# Side-chain swaps in a minibinder against a nuclear transport factor 2 family protein

The target was a nuclear transport factor 2 family protein from Mycobacteriales.

Target sequence: MTRSTADNQEVVRRFLASLERLDIPALRELITDDFSWTVPGGLSISGTYEGKSAFENQFLVGAAELFATGTLTFDIKHLFAEGEVVVAEYTGTGKSATTGKPYRNHYCVIFHVRNGKIELGREYMDTAHVAEALLADSPA

The binder was a helical miniprotein of 92 residues.

Starting sequence: SLKSLAKANANSEDKDFRKLANDMLEHLEKVELAEKYKANGELEKYEKLMQETKANAGIFYMDMEYMHEEKGLVSEEDLQDFYKFYDELQAQ

Predicted starting complex, target first:
Amino acid sequence: MTRSTADNQEVVRRFLASLERLDIPALRELITDDFSWTVPGGLSISGTYEGKSAFENQFLVGAAELFATGTLTFDIKHLFAEGEVVVAEYTGTGKSATTGKPYRNHYCVIFHVRNGKIELGREYMDTAHVAEALLADSPA
Amino acid sequence: SLKSLAKANANSEDKDFRKLANDMLEHLEKVELAEKYKANGELEKYEKLMQETKANAGIFYMDMEYMHEEKGLVSEEDLQDFYKFYDELQAQ
């Protein structure tokens, strides 16, 4: 039985809980200075957000604008860990601020955890649902 | 105070600051309502509204820092008042 993988799983669990609440000081303590976050696909929001500033001021601000406040909820199905890698499988539910539609997505996120902090996260999810529910070809 | 700052800027010419100010007024009303629910023993309503207000405060955390650091529209004193409010809210 390994405790280092359980520690890495707990870091990721705390990150997802903090992300759900937009607990900015908690998120800052859980990520490295060179932290990156990757959104898959070819969406207007897709790409890699490099560093704490881009993560906060581009990704988090953008995500906060897409959801009705306080509606985003994560339900973790599994956390798998091997070495410094954690894979999180979870559902995300919320209400779109853009379209008013319900948002329901299945996430698989690859995390790298080093020295008790997250170095990166790479999302995998239904980008078609993101486009339809959250981005809806932004009205003029 | 945060309420005074928000009221003073609800008609700001800067559209982002105006939105922040008006969103903050709505937020502060919800915090007051949550306190009423708690005082009345309506704990389920209190917990639901508090979860919303805590998430809302995270949005203001990013916006208040941006307005201070990049636009100079929020003073250092107002930012420090916000941090105190944020810490108190998150401790509940």

The site lay across target helices and their adjoining loops, where nonpolar Ile24, Pro25, Leu60, Val61 and Ala64 sat among polar residues such as Asp23, Arg28, Glu56 and Thr69. The binder met this surface mainly through helix 3, with a contribution from helix 4.

Each mutant was made from the incumbent, the best design so far, and compared with it. Swaps always refer to binder residues. All structures and outcomes here were predicted by computation, and none was measured in the laboratory.

## 1. Tyr61Phe + Tyr86Met

Tyr61Phe + Tyr86Met was strongly disfavored by the calculation. In the starting binder, Tyr61 on helix 3 lay against target Ile24 and Pro25, while Tyr86 on helix 4 touched that proline and hydrogen-bonded to target Asp23. The swaps removed both hydroxyls and the ring at position 86, and the mutant could not be placed reliably on the target. Either swap, or both, could have been responsible.

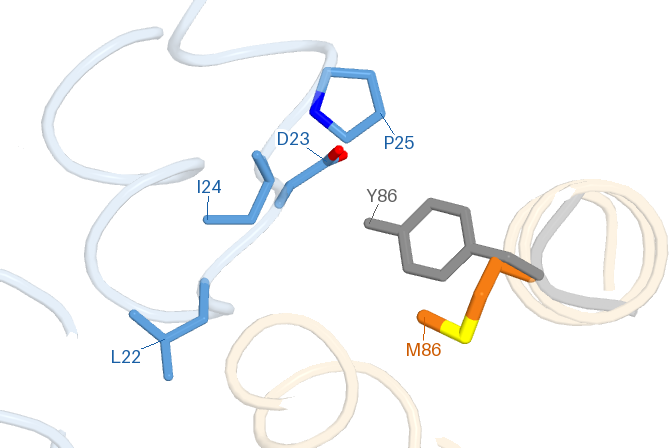
Tyr86Met overlaid on the incumbent's pose near target Asp23 and Pro25, with the old side chain in gray, the new one in orange and target residues in blue. Here and below, any dashes link polar atoms that lie close in one sampled model; the discussion ignores those that don't recur across predictions.

## 2. Ala55Asp

Ala55Asp was expected to reduce affinity sharply. The binder's alanine, on helix 3, had only grazed target Arg21, Leu22, Thr69 and Gly70, and with aspartate no dependable binding mode emerged. A nearby arginine might seem to invite an acid, but the cost of stripping water from a carboxylate probably outweighed any attraction.

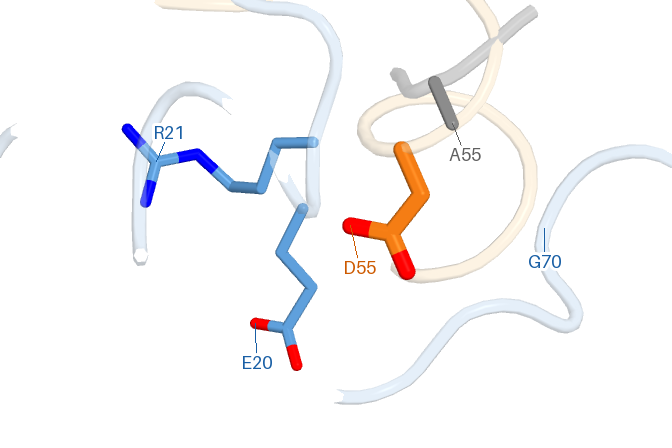
Ala55Asp superimposed on the incumbent's pose, beside target Glu20, Arg21 and Gly70.

## 3. Gly58Asp

The calculation heavily disfavored Gly58Asp. Binder Gly58, on helix 3, had made glancing contact with target Leu22 and Ile24, whereas the mutant's position on the target was uncertain. Glycine lets a helix approach another surface closely, so aspartate plausibly brought both crowding and an unpaired charge to a nonpolar spot.

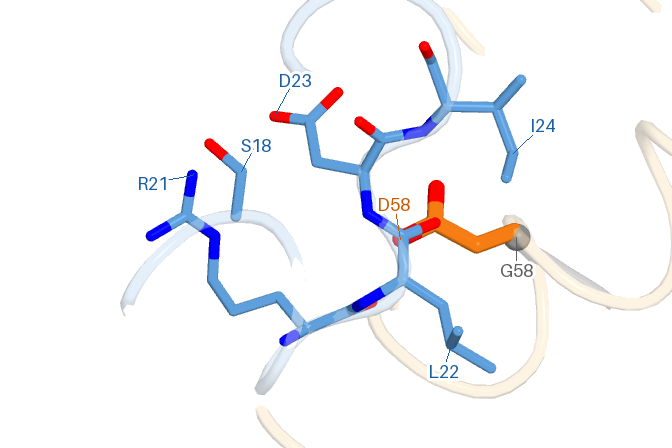
Gly58Asp overlaid on the incumbent's pose, with target Leu22, Asp23 and Ile24.

## 4. Tyr61Ile + Met62Tyr

Tyr61Ile + Met62Tyr was expected to reduce affinity greatly. These neighbors on binder helix 3 had shared target Ile24, with Tyr61 also covering target Pro25 and Met62 reaching target Leu60 and Val61. No credible complex was obtained. The ring had in effect moved one position along, which suggested that shape mattered as well as nonpolar character, though this mutant could not separate the swaps.

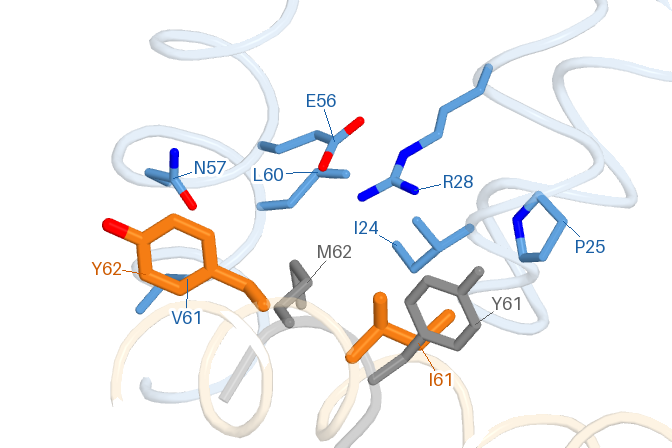
Tyr61Ile + Met62Tyr placed on the incumbent's pose, among target Ile24, Pro25, Leu60 and Val61.

## 5. Gln51Asp + Tyr86Glu

Gln51Asp + Tyr86Glu was disfavored by a wide margin in the calculation. Binder Gln51, on helix 3, had no persistent target contact, while Tyr86 had engaged target Asp23 and Pro25. The mutant lacked a trustworthy pose. Replacing that ring with an acid beside the target's aspartate was a likely cause, but a cost from Gln51Asp could not be excluded.

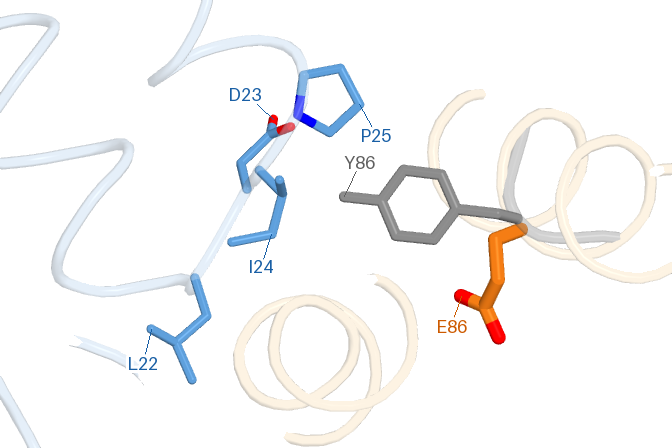
Tyr86Glu superimposed on the incumbent's pose, next to target Asp23 and Pro25.

## 6. Tyr61Phe

On its own, Tyr61Phe was strongly disfavored by the calculation. Phenylalanine retained the ring that had rested on target Ile24 and Pro25, yet the binder no longer docked convincingly. This swap was therefore enough to produce a setback like that of the first mutant. The tyrosine had shown no hydrogen bond to the target, so the contacts did not explain the need for its hydroxyl.

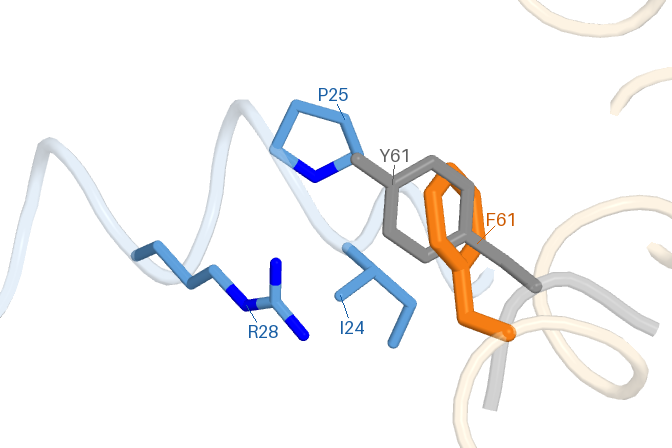
Tyr61Phe overlaid on the incumbent's pose, with target Ile24, Pro25 and Arg28.

## 7. Met62Tyr

Met62Tyr alone was expected to reduce affinity severely. The binder's flexible methionine had fitted among target Ile24, Leu60 and Val61, and tyrosine left the binding mode unresolved. A broad, rigid ring with a polar tip was probably a poor match for this aliphatic patch. The starting design remained the incumbent.

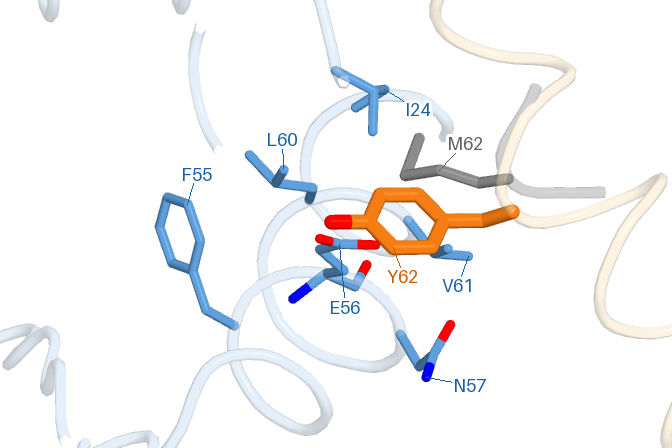
Met62Tyr placed on the incumbent's pose, facing target Ile24, Leu60 and Val61.

## 8. Ala55Val

Ala55Val was favored by the calculation. Where alanine had only brushed target Arg21, Leu22, Thr69 and Gly70, valine packed against them. Binder Glu52 also gained contact with target Thr69, and binder Met62 with target Glu56. Set beside the aspartate result, this suggested an underfilled space suited to nonpolar bulk. Val55 was carried forward in the new incumbent.

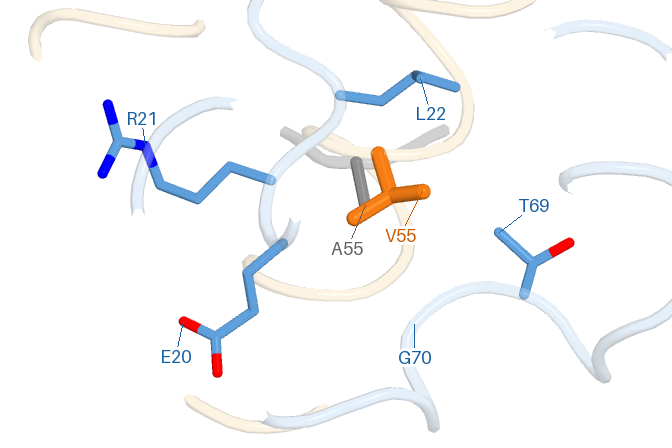
Ala55Val with target Arg21, Leu22, Thr69 and Gly70.

## 9. Tyr86Phe

The calculation strongly disfavored Tyr86Phe. In the incumbent, binder Tyr86 leaned on target Pro25, and the phenylalanine mutant had no well-defined placement. The hydrogen bond to target Asp23 in the starting design offered a possible reason to need the hydroxyl. That bond was not seen in this incumbent, however, so the explanation was tentative.

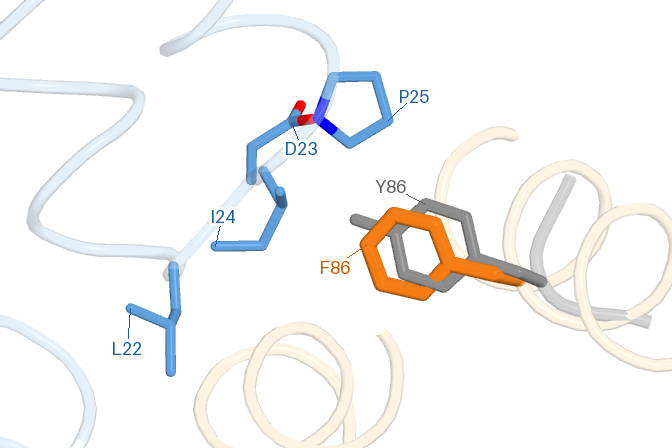
Tyr86Phe overlaid on the incumbent's pose, near target Asp23 and Pro25.

## 10. Met62Ile

Met62Ile was expected to enhance affinity. Isoleucine kept methionine's contacts with target Ile24, Glu56, Leu60 and Val61 and added target Asn57. A turn away, binder Ile59 gained packing against target Leu22 and Val61. A compact, branched side chain may have let the helix settle more snugly where tyrosine had seemed too bulky. Ile62 joined Val55 in the incumbent.

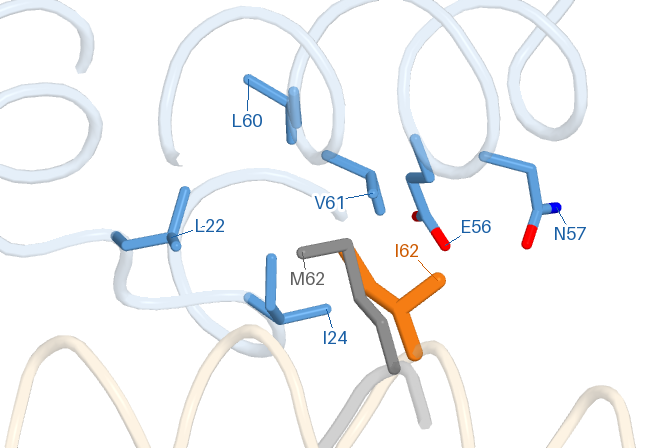
Met62Ile among target Ile24, Glu56, Asn57, Leu60 and Val61.

## 11. Tyr66His

Tyr66His was essentially neutral in the calculation. Binder Tyr66, on helix 3, had just skimmed target Asn57, and histidine made no lasting contact. Elsewhere, binder Tyr86 regained its hydrogen bond to target Asp23, while binder Ile62 lost touch with target Asn57. Position 66 appeared peripheral, and the swap was not kept.

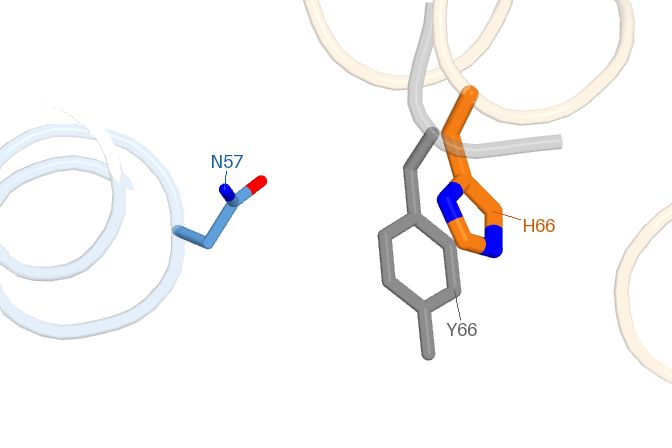
Tyr66His with target Asn57.

## 12. Glu65Met

Glu65Met was expected to reduce affinity substantially. On helix 3, binder Glu65 had formed a salt bridge with target Arg28, despite lying near the like charge of target Glu56. The mutant was modelled in a different pose, with methionine against target Phe80, Glu82 and Val87. The salt bridge probably helped to orient the binder, and the new contacts apparently did not compensate for its loss.

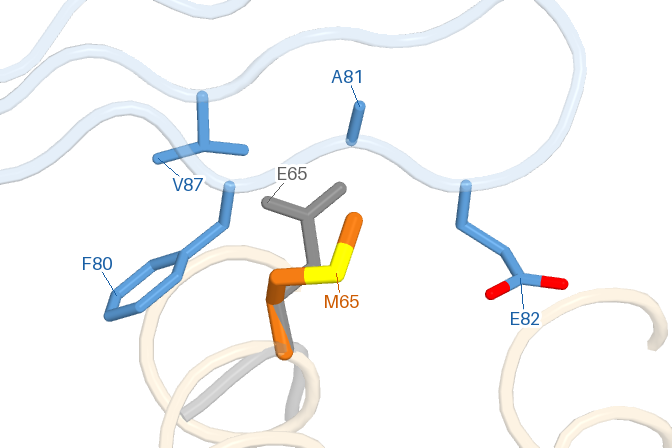
Glu65Met with the incumbent laid onto the mutant's pose, beside target Phe80, Glu82 and Val87.

## 13. Gln51Lys

The calculation favored Gln51Lys. By this stage, binder Gln51 hydrogen-bonded to the backbone of target Gly70. Lysine preserved that bond, packed against the glycine, and added hydrogen bonds to the target's Leu72 backbone and Thr73. Binder Tyr86 recovered its bond to target Asp23, although binder Ile62 lost target Asn57. Lysine's length and terminal ammonium group plausibly suited the oxygen atoms along this edge of the site. Lys51 entered the incumbent.

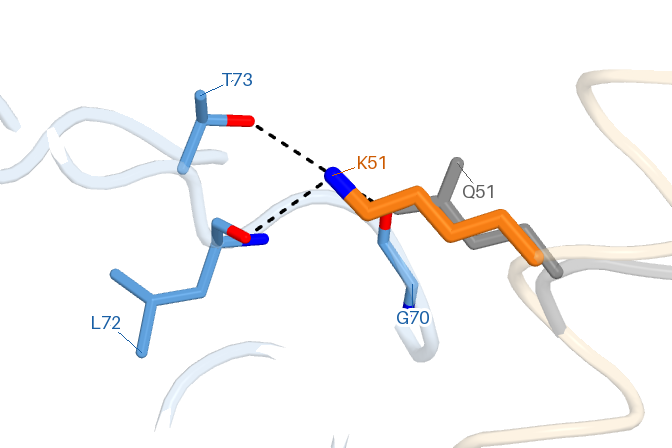
Gln51Lys alongside target Gly70, Leu72 and Thr73.

## 14. Tyr61Ile

Tyr61Ile was heavily disfavored by the calculation. The incumbent's Tyr61 spanned target Ile24, Pro25 and Arg28, whereas isoleucine kept the first two but missed the arginine. Binder Lys51 also lost its bonds to target Leu72 and Thr73. Shorter reach may have contributed, but since phenylalanine had also fared badly in the starting design, the position seemed to need the whole tyrosine.

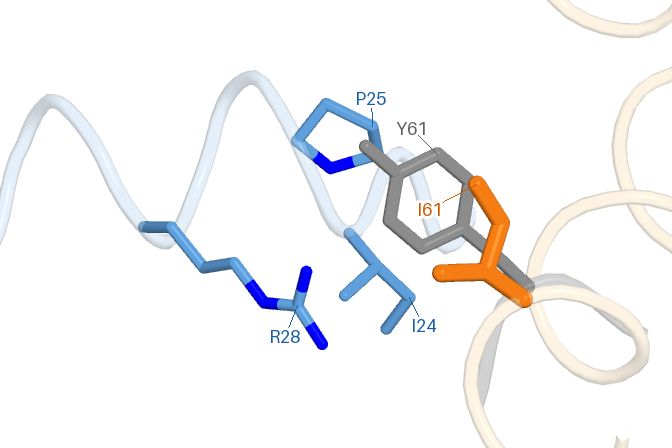
Tyr61Ile with target Ile24, Pro25 and Arg28.

## 15. Asp63Lys

Asp63Lys was expected to enhance affinity. Binder Asp63, on helix 3, had no consistent target contact, and lysine only lightly touched target Val61 and Glu65. Packing was gained between binder Val55 and target Gly70, and between binder Ile62 and target Asn57 and Leu60. Meanwhile, binder Lys51 lost its packing against target Gly70 and its bonds to target Leu72 and Thr73, so those seemed dispensable. Reversing a negative charge near the target's Glu65 may have helped even without a salt bridge. Lys63 was carried forward.

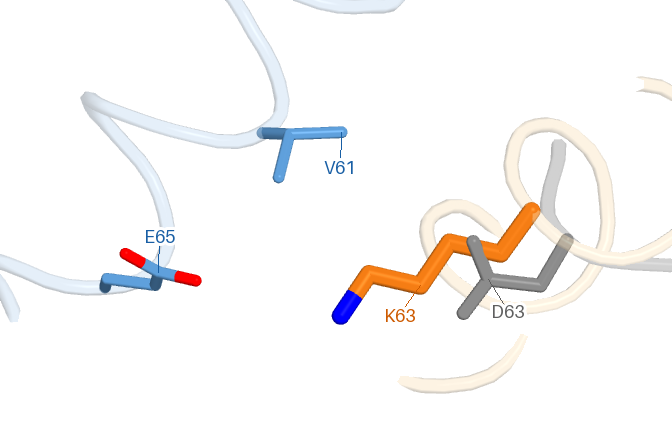
Asp63Lys near target Val61 and Glu65.

## 16. Glu52Arg

Glu52Arg was expected to leave affinity about unchanged. Binder Glu52, on helix 3, had rested against target Thr69, while arginine made only passing contact with target Thr69, Gly70 and Thr71. Tolerance of a full charge reversal suggested that charge mattered little here. The incumbent kept its glutamate.

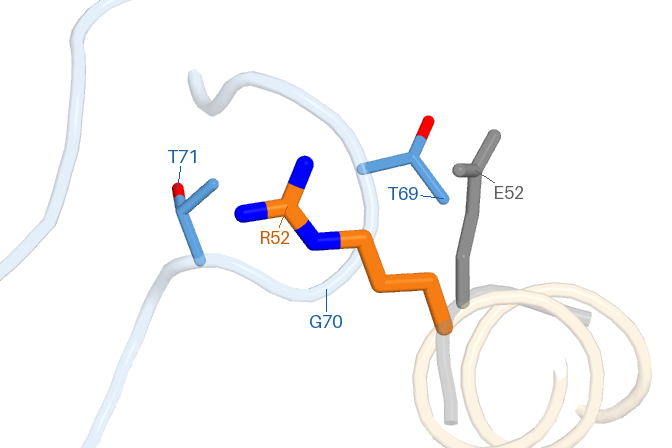
Glu52Arg beside target Thr69, Gly70 and Thr71.

## 17. Val55Ile + Asn56Ala

Val55Ile + Asn56Ala was favored by the calculation. Binder Ile55 retained valine's contacts with target Arg21 and Leu22 and exchanged target Gly70 for Thr69. Next to it on helix 3, binder Asn56 had packed against that threonine, which alanine scarcely reached. Isoleucine may have filled the space better, and alanine may have made room or stabilized the helix, but neither swap was tested alone. Both were kept.

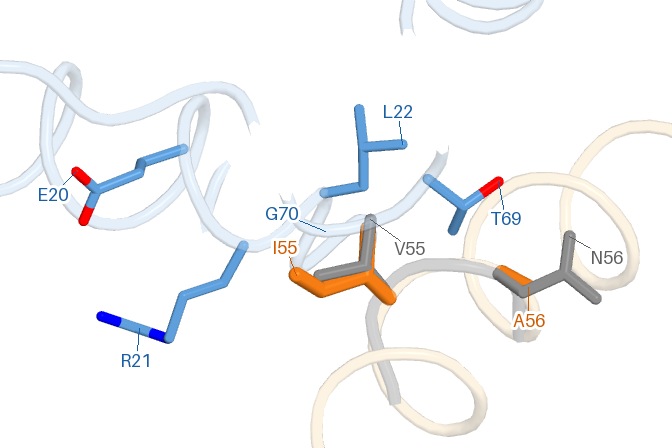
Val55Ile + Asn56Ala with target Arg21, Leu22, Thr69 and Gly70.

## The final design and the target's preferences

The best design overall carried Gln51Lys + Ala55Ile + Asn56Ala + Met62Ile + Asp63Lys. The calculation strongly favored it over the start, and its interface was predicted with confidence.

Final sequence: SLKSLAKANANSEDKDFRKLANDMLEHLEKVELAEKYKANGELEKYEKLMKETKIAAGIFYIKMEYMHEEKGLVSEEDLQDFYKFYDELQAQ

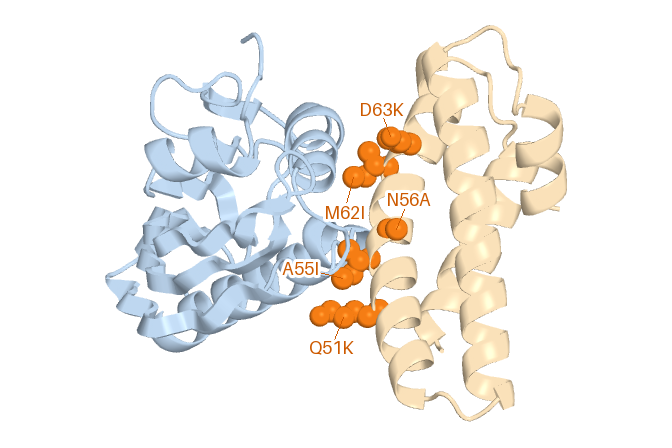
The whole final complex, with the target in pale blue, the binder in pale orange and side chains that differ from the start as orange spheres.

The predictions favored a ridge of branched aliphatic side chains on binder helix 3. Ile55 met target Arg21, Leu22 and Thr69, while Ile62 covered the patch around target Ile24, Leu60 and Val61. Between them, binder Ile59, which was never varied, lay against target Leu22, Val61 and Ala64.

Beside that ridge, the predictions favored tyrosines at binder positions 61 and 86, both against target Pro25, and a glutamate at binder position 65 to pair with target Arg28. At the edges, they preferred lysines at binder positions 51 and 63, near target Gly70 and Glu65 respectively. Binder positions 52 and 66 each tolerated the one swap tried.

The changes to avoid, according to the predictions, were aspartate in place of binder Ala55 or Gly58, a bulky tyrosine at position 62, and loss of the salt-bridging acid at position 65. They also argued against replacing binder Tyr61 or Tyr86, even with a residue as similar as phenylalanine.